A proline with a methionine beside it, and another methionine a helical turn along, marks one side of this site on phosphopantetheine adenylyltransferase from Actinomycetes. The binder is a 63-residue minibinder. Every structure here is computed, and any effect on binding is a prediction rather than a measurement.

Target sequence: MRIAVCPGSFDPLTLGHVDVVRRARTMFDEVVVVVAHNAAKRALLDVDERVELAAGALADVDGVRVLATSGLLADAVRELGACAVVKGLRGGADVDAEVPMALMNRHLSGVETVFVLGDPALSHIASSLVKDVARHGGPIEDLVPAPVAAAVRRALAAQGQQRGPADAGARRGGDGR

Starting binder: GLSEKQKQEVIEMRLQHSEPLLKAFREWFPDFDEEVDVNDEEAMRELYEEYFDDFLLLVQFGN

Co-folded model of the target and the binder:
């Protein structure tokens, strides 16, 4: 049985991420989406929510499961018996950084990284783009799965309530953006 | 976690790829606003030590 891991923060999960996992499943008997417990970096969405959203978005794909880790990806690879890490590539600038990162992951985990070329129509979608568009009140339904869009909007609204007294009165009308 | 020996091995690997790695790090970690000379090995080593876990997160989970 050949098992691959697809690692990421998935904050939020995008249609590009879903596409990469689907493509990985055509090459491996099982794909495990490994969500980073981002304790050192403030995530927009809770780790449990990111896991649930990813599992929901991929529920129609047989042989995919989702879990979180607060430890090393290398440890997750060993415990799962995975033979590869799978990541998508979005463009030429990605290659310059992704090669040395793949070499470092090989050093730590002992497995290769396989890069898949995602659907070109989805190659522009990064989690940061999704958050930026949503913060400016733009539509994100064509960038992420529908439940993910709702979660992002709820999380951004909650952040606006936490920006302090200077934002008093802007809660619903101005969005917390 | 990583032993001290493993941490030093990782730092030595990062030093060989500082320019693309730092560029990716700035995109990944937008709150990072420090200026650093990518060609200054001692400065980059100090950066990799200070932000060790953040670079590790980028390398393993930057997707």
């Amino acid at each position: 049985m050949r098992i691959a891991v697809c690692p990421g923060s998935f904050d939020p999960l995008t249609l590009g991420h879903v596409d990469v996992v689907r493509r990985a499943r055509t090459m491996f008997d099982e794909v495990v989406v490994v969500v980073a417990h981002n304790a050192a970096k403030r995530a927009l969405l809770d780790v449990d929510e990111r896991v649930e959203l990813a599992a929901g978005a991929l529920a129609d794909v047989d042989g995919v499961r989702v879990l979180a880790t607060s430890g090393l990806l290398a440890d997750a690879v060993r415990e799962l018996g995975a033979c590869a890490v799978v990541k998508g590539l979005r463009g030429g600038a990605d290659v310059d950084a992704e090669v040395p990162m793949a070499l470092m992951n090989r050093h730590l985990s002992g497995v290769e990284t396989v890069f898949v070329l995602g659907d070109p129509a989805l190659s522009h979608i990064a989690s940061s783009l999704v958050k930026d568009v949503a913060r400016h009140g733009g539509p994100i339904e064509d960038l992420v799965p529908a439940p993910v869009a709702a979660a992002v909007r709820r999380a951004l609204a909650a952040q606006g309530q936490q920006r302090g007294p200077a934002d008093a009165g802007a809660r619903r009308g101005g969005d917390g953006r | 976690g990583l032993s001290e020996k493993q941490k030093q091995e990782v730092i030595e690997m990062r030093l060989q790829h500082s320019e693309p790695l730092l560029k990716a790090f700035r995109e990944w970690f937008p709150d990072f606003d420090e200026e650093v000379d990518v060609n200054d090995e001692e400065a980059m080593r100090e950066l990799y030590e200070e932000y060790f876990d953040d670079f590790l997160l980028l390398v393993q989970f930057g997707n």

The site takes in the target's helical stretch from D96 to L108, the pair L72 and L73, and a patch around P7, G8 and A36. Replacements are always in the binder. Each variant is built on and compared with the baseline, the best design so far, which changes only when a variant is adopted.

F61->R replaces a ring in the binder's second helix that packs against target P7, G8, A36, T69 and L73. The predicted loss is large, and no reliable bound arrangement emerges. These neighbours are mostly nonpolar and probably offer little to compensate a buried charge.

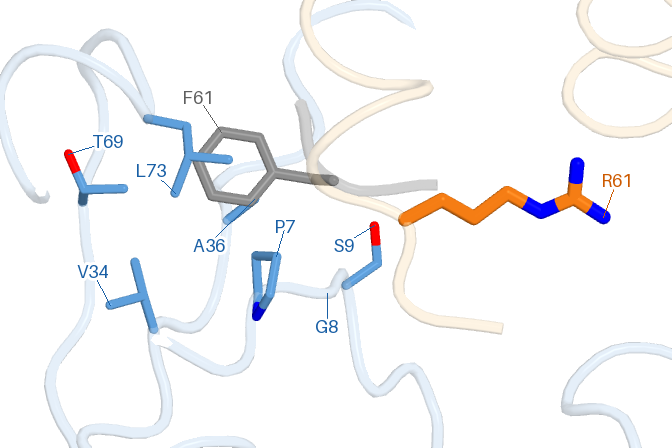
F61->R near target P7, G8, A36, T69 and L73, with the old side chain gray, the new one orange and target residues blue. Throughout, dashed lines are the polar contacts of just the one model drawn; the discussion ignores those that don't recur across predictions.

L57->Y changes a second-helix leucine that only grazes target N38. The modelled interaction gets stronger, and this variant becomes the baseline. The tyrosine lies against target A36, N38, A39 and A40, while binder M13 picks up target L103. A long, flat side chain seems to cover a surface that leucine could hardly reach.

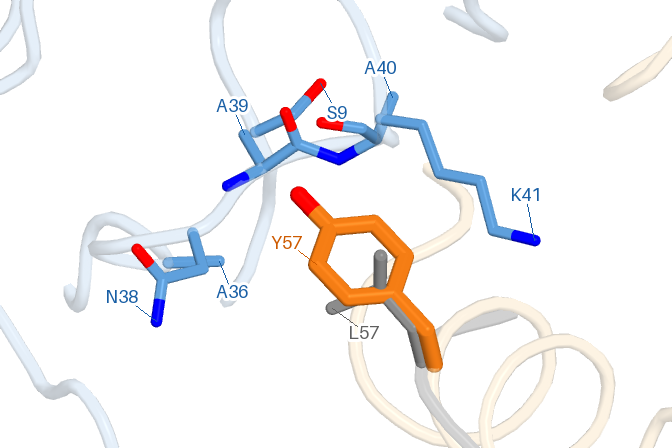
L57->Y beside target A36, N38, A39 and A40.

W28->F/V59->Q alters both helices. In the baseline, W28 touches target S9, D175 and G176, while V59 packs on target M101 and M104 and hydrogen-bonds through its backbone to N105. The pair is predicted to improve binding, and both replacements are adopted. F28 has no lasting target contact. Q59 keeps the valine's contacts and adds a hydrogen bond to the backbone of target P100. That bond is a plausible benefit, though the credit cannot be divided between the two.

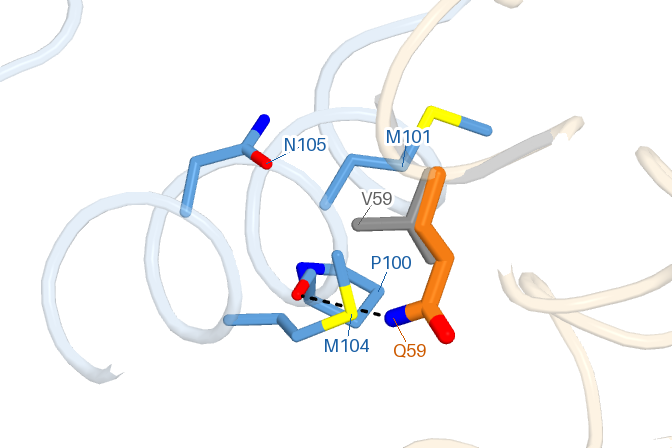
V59->Q among target P100, M101, M104 and N105.

In Q60->W/N63->L, the outgoing glutamine packs on target L72 and L73 and hydrogen-bonds to the L73 backbone, and the terminal asparagine hydrogen-bonds to target H17. This variant is predicted to bind more weakly. W60 extends its packing to target A74 and N105, and L63 moves to target E98 and M101, but both hydrogen bonds disappear. The extra nonpolar contact apparently fails to make up for them.

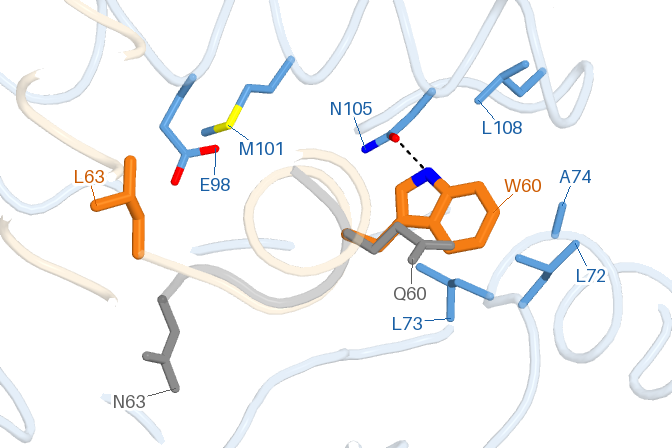
Q60->W/N63->L with target L72, L73, A74, E98, M101 and N105.

Q59->H tests the glutamine that lies on target M101 and M104 and bonds to P100 and N105. The result is a predicted loss. Histidine preserves the packing and the backbone bond to N105 but drops the bond to P100. A rigid ring may be less able than a flexible amide to place its polar atoms here.

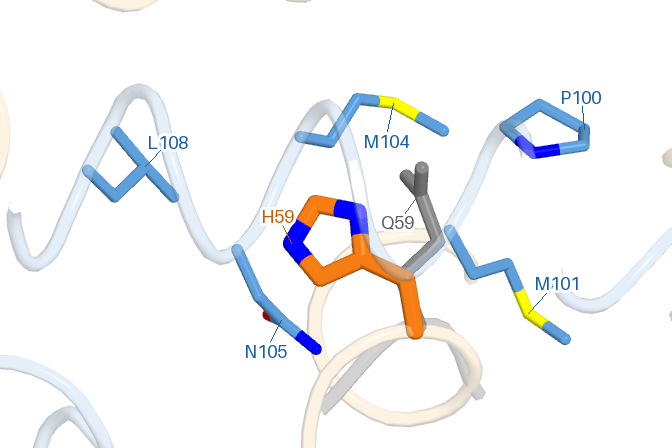
Q59->H beside target P100, M101, M104 and N105.

Q59->Y/N63->Y replaces the same glutamine along with the asparagine bonded to target H17. The modelled interaction gets much weaker. Y59 adds contact with target L108 but has no bond to P100, and Y63 gives up H17 and merely brushes target R90, D94 and E98. Trading small amides for bulky rings may cost at either position or both.

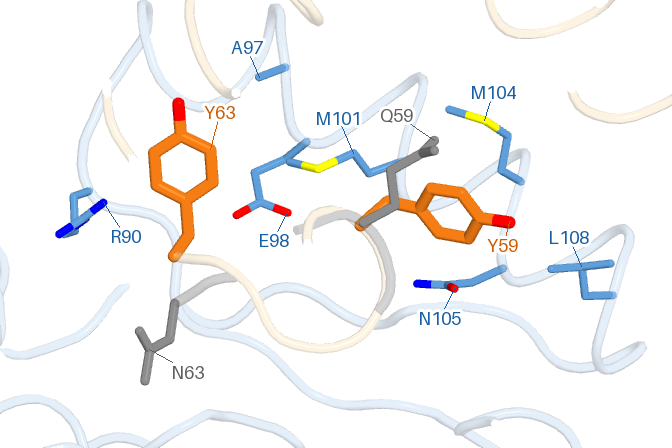
Q59->Y/N63->Y with target R90, E98, M101, M104 and L108.

L56->H changes a second-helix leucine resting on target M104. Predicted binding is about the same, so the baseline stays. The histidine only skims target L72 and L108, while binder M13 and R14 take up contact with M104. Other side chains seem able to cover that methionine.

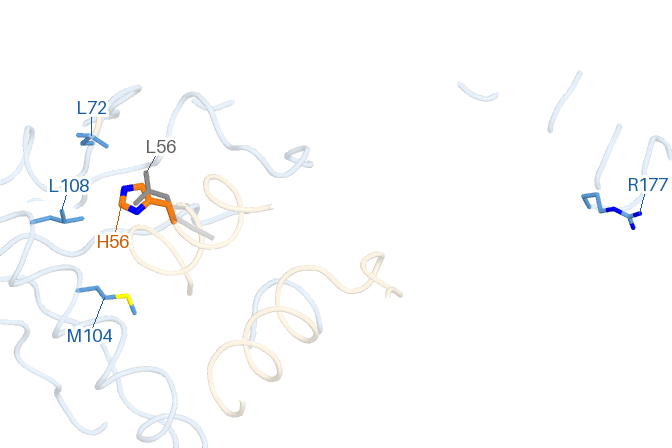
L56->H near target L72, M104 and L108.

D54->E lengthens an acidic side chain in the second helix that scarcely reaches target A40. The prediction is essentially unchanged, and the aspartate is retained. Glutamate makes the same marginal contact, as might be expected of a conservative replacement at the rim of an interface.

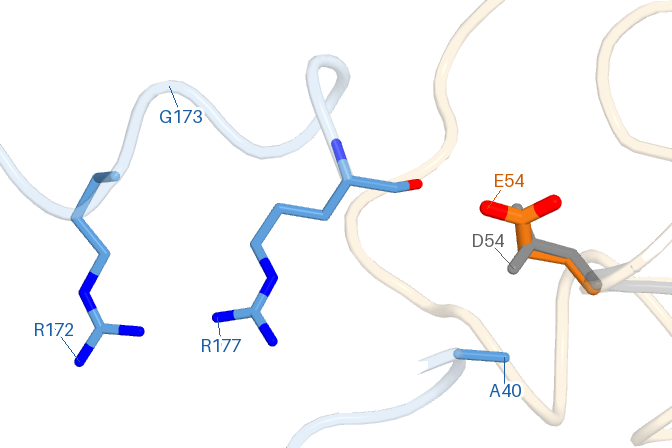
D54->E near target A40.

L56->K/L58->Q replaces the leucines packed on target M104 and M101, respectively. The pair is predicted to diminish binding sharply, and the model finds no dependable placement for the binder. Two polar side chains facing the methionines may be too much. Position 56 tolerated histidine, which casts some suspicion on Q58, but lysine's charge could also be responsible.

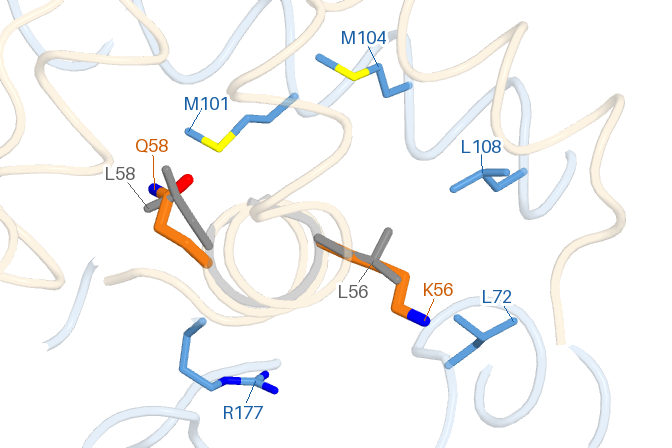
L56->K/L58->Q with target L72, M101, M104 and L108.

L21->K concerns a first-helix leucine in slight contact with target P100. A large predicted loss follows, with no trustworthy complex to inspect. The old contact hardly explains so great an effect. Perhaps a charge is poorly tolerated near this nonpolar face of the target, or the leucine helps hold the binder together.

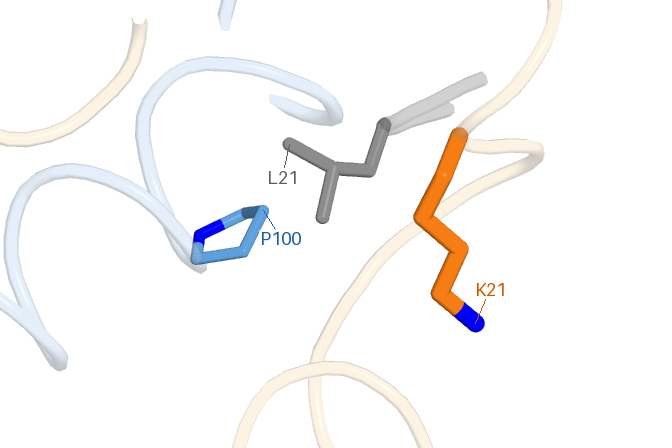
L21->K laid onto the earlier design's pose, beside target P100.

Y57->T shortens the residue that now packs on target S9, A36 and A39 and hydrogen-bonds to the H37 backbone. This is predicted to impair binding. Threonine keeps only the contact with A39. As with the original leucine, the likely shortcoming is reach.

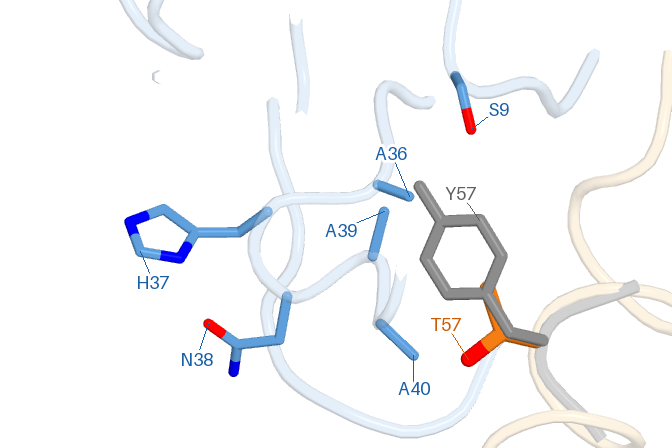
Y57->T with target S9, A36, H37 and A39.

F29->L changes a residue in the loop after the binder's first helix, where it leans on target K41. The variant is predicted to bind far more weakly. Leucine makes no persistent contact with the target, and the binder shifts position. The ring may therefore support the binder's shape or orientation, beyond what its contact with K41 provides.

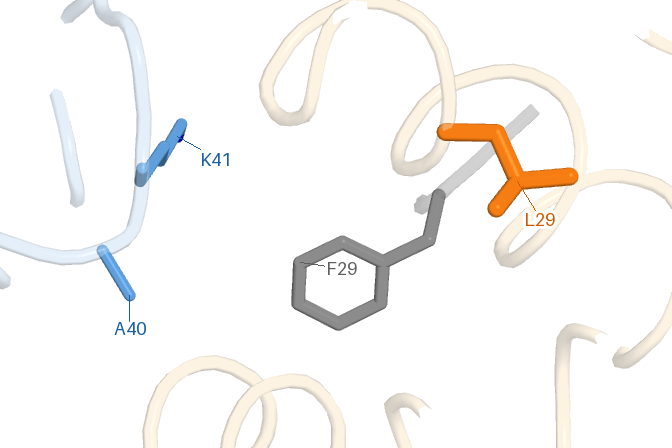
F29->L near target A40 and K41.

L58->F enlarges the side chain packed against target M101. There is no appreciable predicted change, and leucine stays. Phenylalanine sits on the same methionine, suggesting that either hydrophobic shape serves.

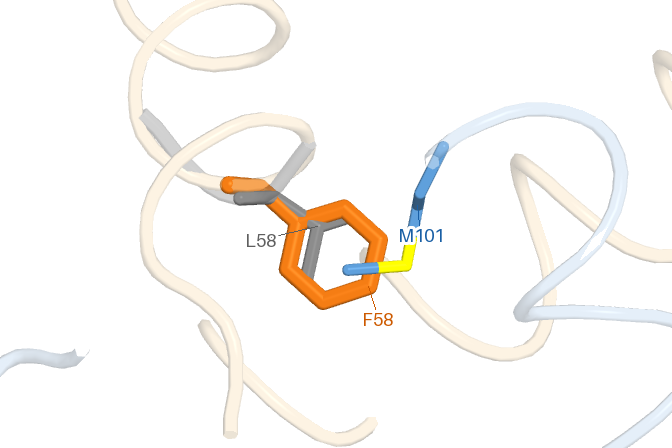
L58->F against target M101.

L21->M returns to the leucine that just reaches target P100. The replacement is predicted to boost binding and enters the baseline. Methionine packs on both target M101 and M104. Binder M13 and R14 also settle on M104 in place of V10 and L56, and Q59 gains a further hydrogen bond to target N105. An unbranched, flexible chain probably fits between the target's methionines, and it does so without lysine's charge.

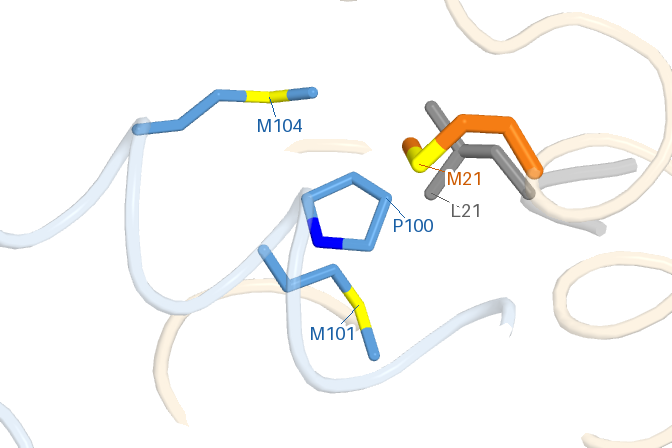
L21->M with target P100, M101 and M104.

V10->E/F61->I replaces a first-helix valine touching target L108 and the ring on target P7, G8, A36, T69 and L73, whose backbone also bonds to that of S9. The modelled interaction weakens greatly. E10 still touches L108, while I61 packs on target P7, G8, S9 and A36 but loses T69, L73 and the backbone bond. An underfilled pocket and an acid against a leucine are both plausible costs.

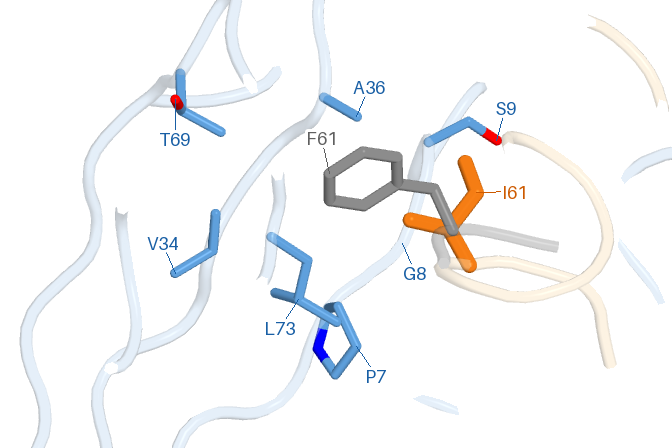
F61->I among target P7, G8, S9, A36, T69 and L73.

L58->F/Q60->K changes the leucine on target M101 and the glutamine held against target L72 and L73. The outcome is a large predicted loss. F58 keeps its contact, but K60 has only glancing contact with its neighbours and no bond to the L73 backbone, and binder F61 loses target T69. Since L58->F alone was neutral on the previous baseline, the lysine is the likelier cause.

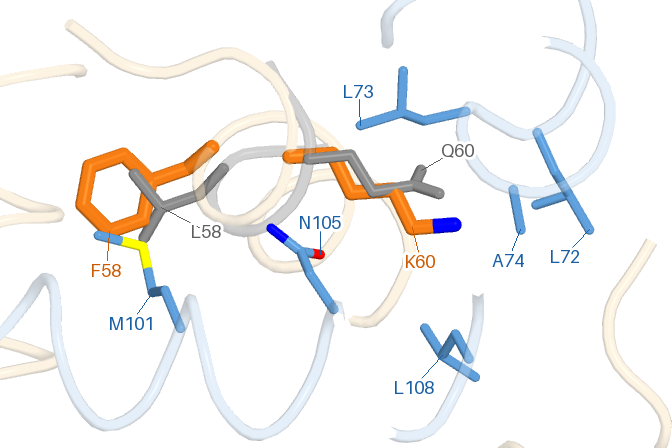
L58->F/Q60->K with target L72, L73, M101 and N105.

Q59->E/Q60->I replaces adjacent glutamines, the first engaging target M101, M104 and N105, the second target L72 and L73. Together they are predicted to impair binding severely. E59 retains the methionine packing and its backbone bond but loses the other bond to N105, and I60 merely packs on L73. Neither new side chain can donate a hydrogen bond as glutamine does, which may explain the loss, though their shares are unknown.

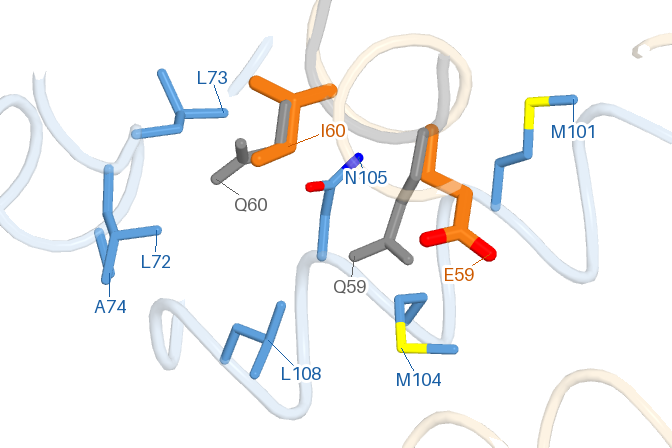
Q59->E/Q60->I with target L72, L73, M101, M104 and N105.

F61->V puts a small branched residue in place of the ring that spans target P7, G8, A36, T69 and L73. The modelled interaction gets weaker. Valine touches only G8, the backbone bond to target S9 goes, and binder Y57 loses S9 too. Set beside the arginine result, this suggests that the pocket tolerates a small nonpolar group better than a charge, but prefers to be filled.

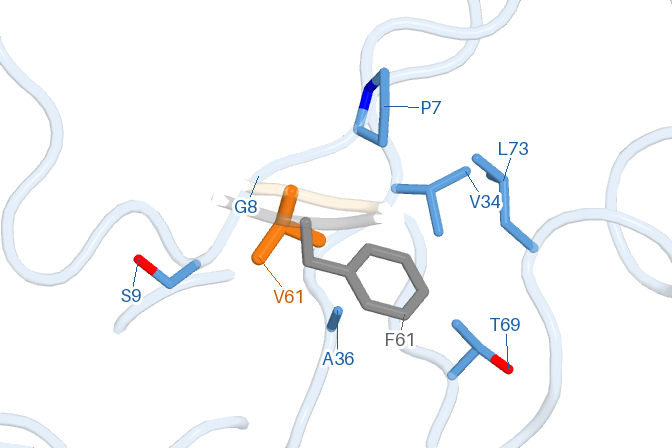
F61->V among target P7, G8, A36, T69 and L73.

R14->M swaps out a first-helix arginine that packs on target M104. Predicted binding falls steeply. Methionine still packs on M104, but binder Q59 loses its hydrogen bonds to target N105, and Y57 loses target S9. The local contact does not explain the result, and the arginine may help position the second helix indirectly.

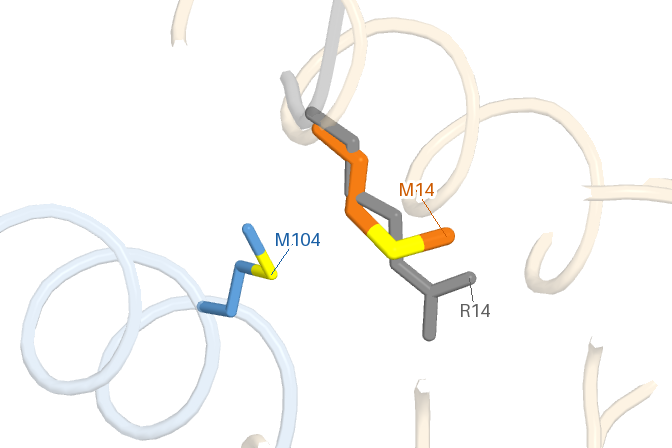
R14->M beside target M104.

The best design overall is the baseline reached with L21->M, carrying L21->M/W28->F/L57->Y/V59->Q relative to the start. It is predicted to bind much more tightly than the starting binder, and its interface is modelled with confidence.

Final binder: GLSEKQKQEVIEMRLQHSEPMLKAFREFFPDFDEEVDVNDEEAMRELYEEYFDDFLYLQQFGN

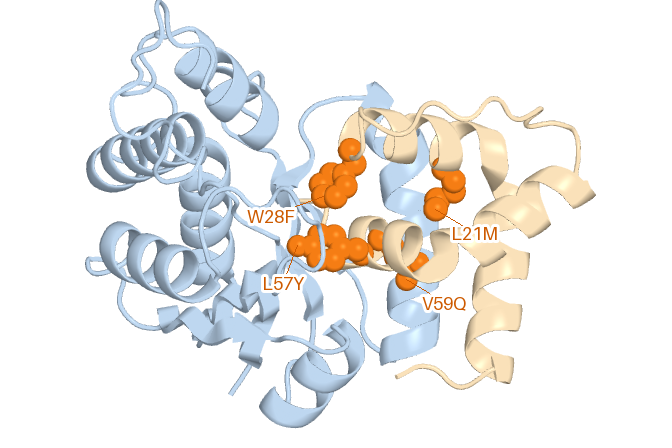
The whole final complex, with the target pale blue, the binder pale orange and side chains that differ from the start as orange spheres.

The predictions favor a binder whose second helix ends in a closely fitted run of side chains. Position 61 does best with phenylalanine filling the pocket of target P7, G8, A36, T69 and L73, and position 57 with a tyrosine long enough to reach target S9, A36 and N38. Between them, glutamines at 59 and 60 combine packing with hydrogen bonds to target N105 and the L73 backbone. Asparagine at 63 adds bonds to target P7 and H17. The evidence for 60 and 63 comes only from paired replacements.

On the target's M101 and M104, the predictions favor nonpolar cover, with methionine at binder position 21 and leucine or phenylalanine at 58. They also favor keeping binder R14 and F29, which matter more than their contacts suggest, while positions 54 and 56 allow some latitude. They argue against a positive charge at 21 or 61, smaller side chains at 57 or 61, and giving up the hydrogen-bonding amides for rings, charges or purely nonpolar groups.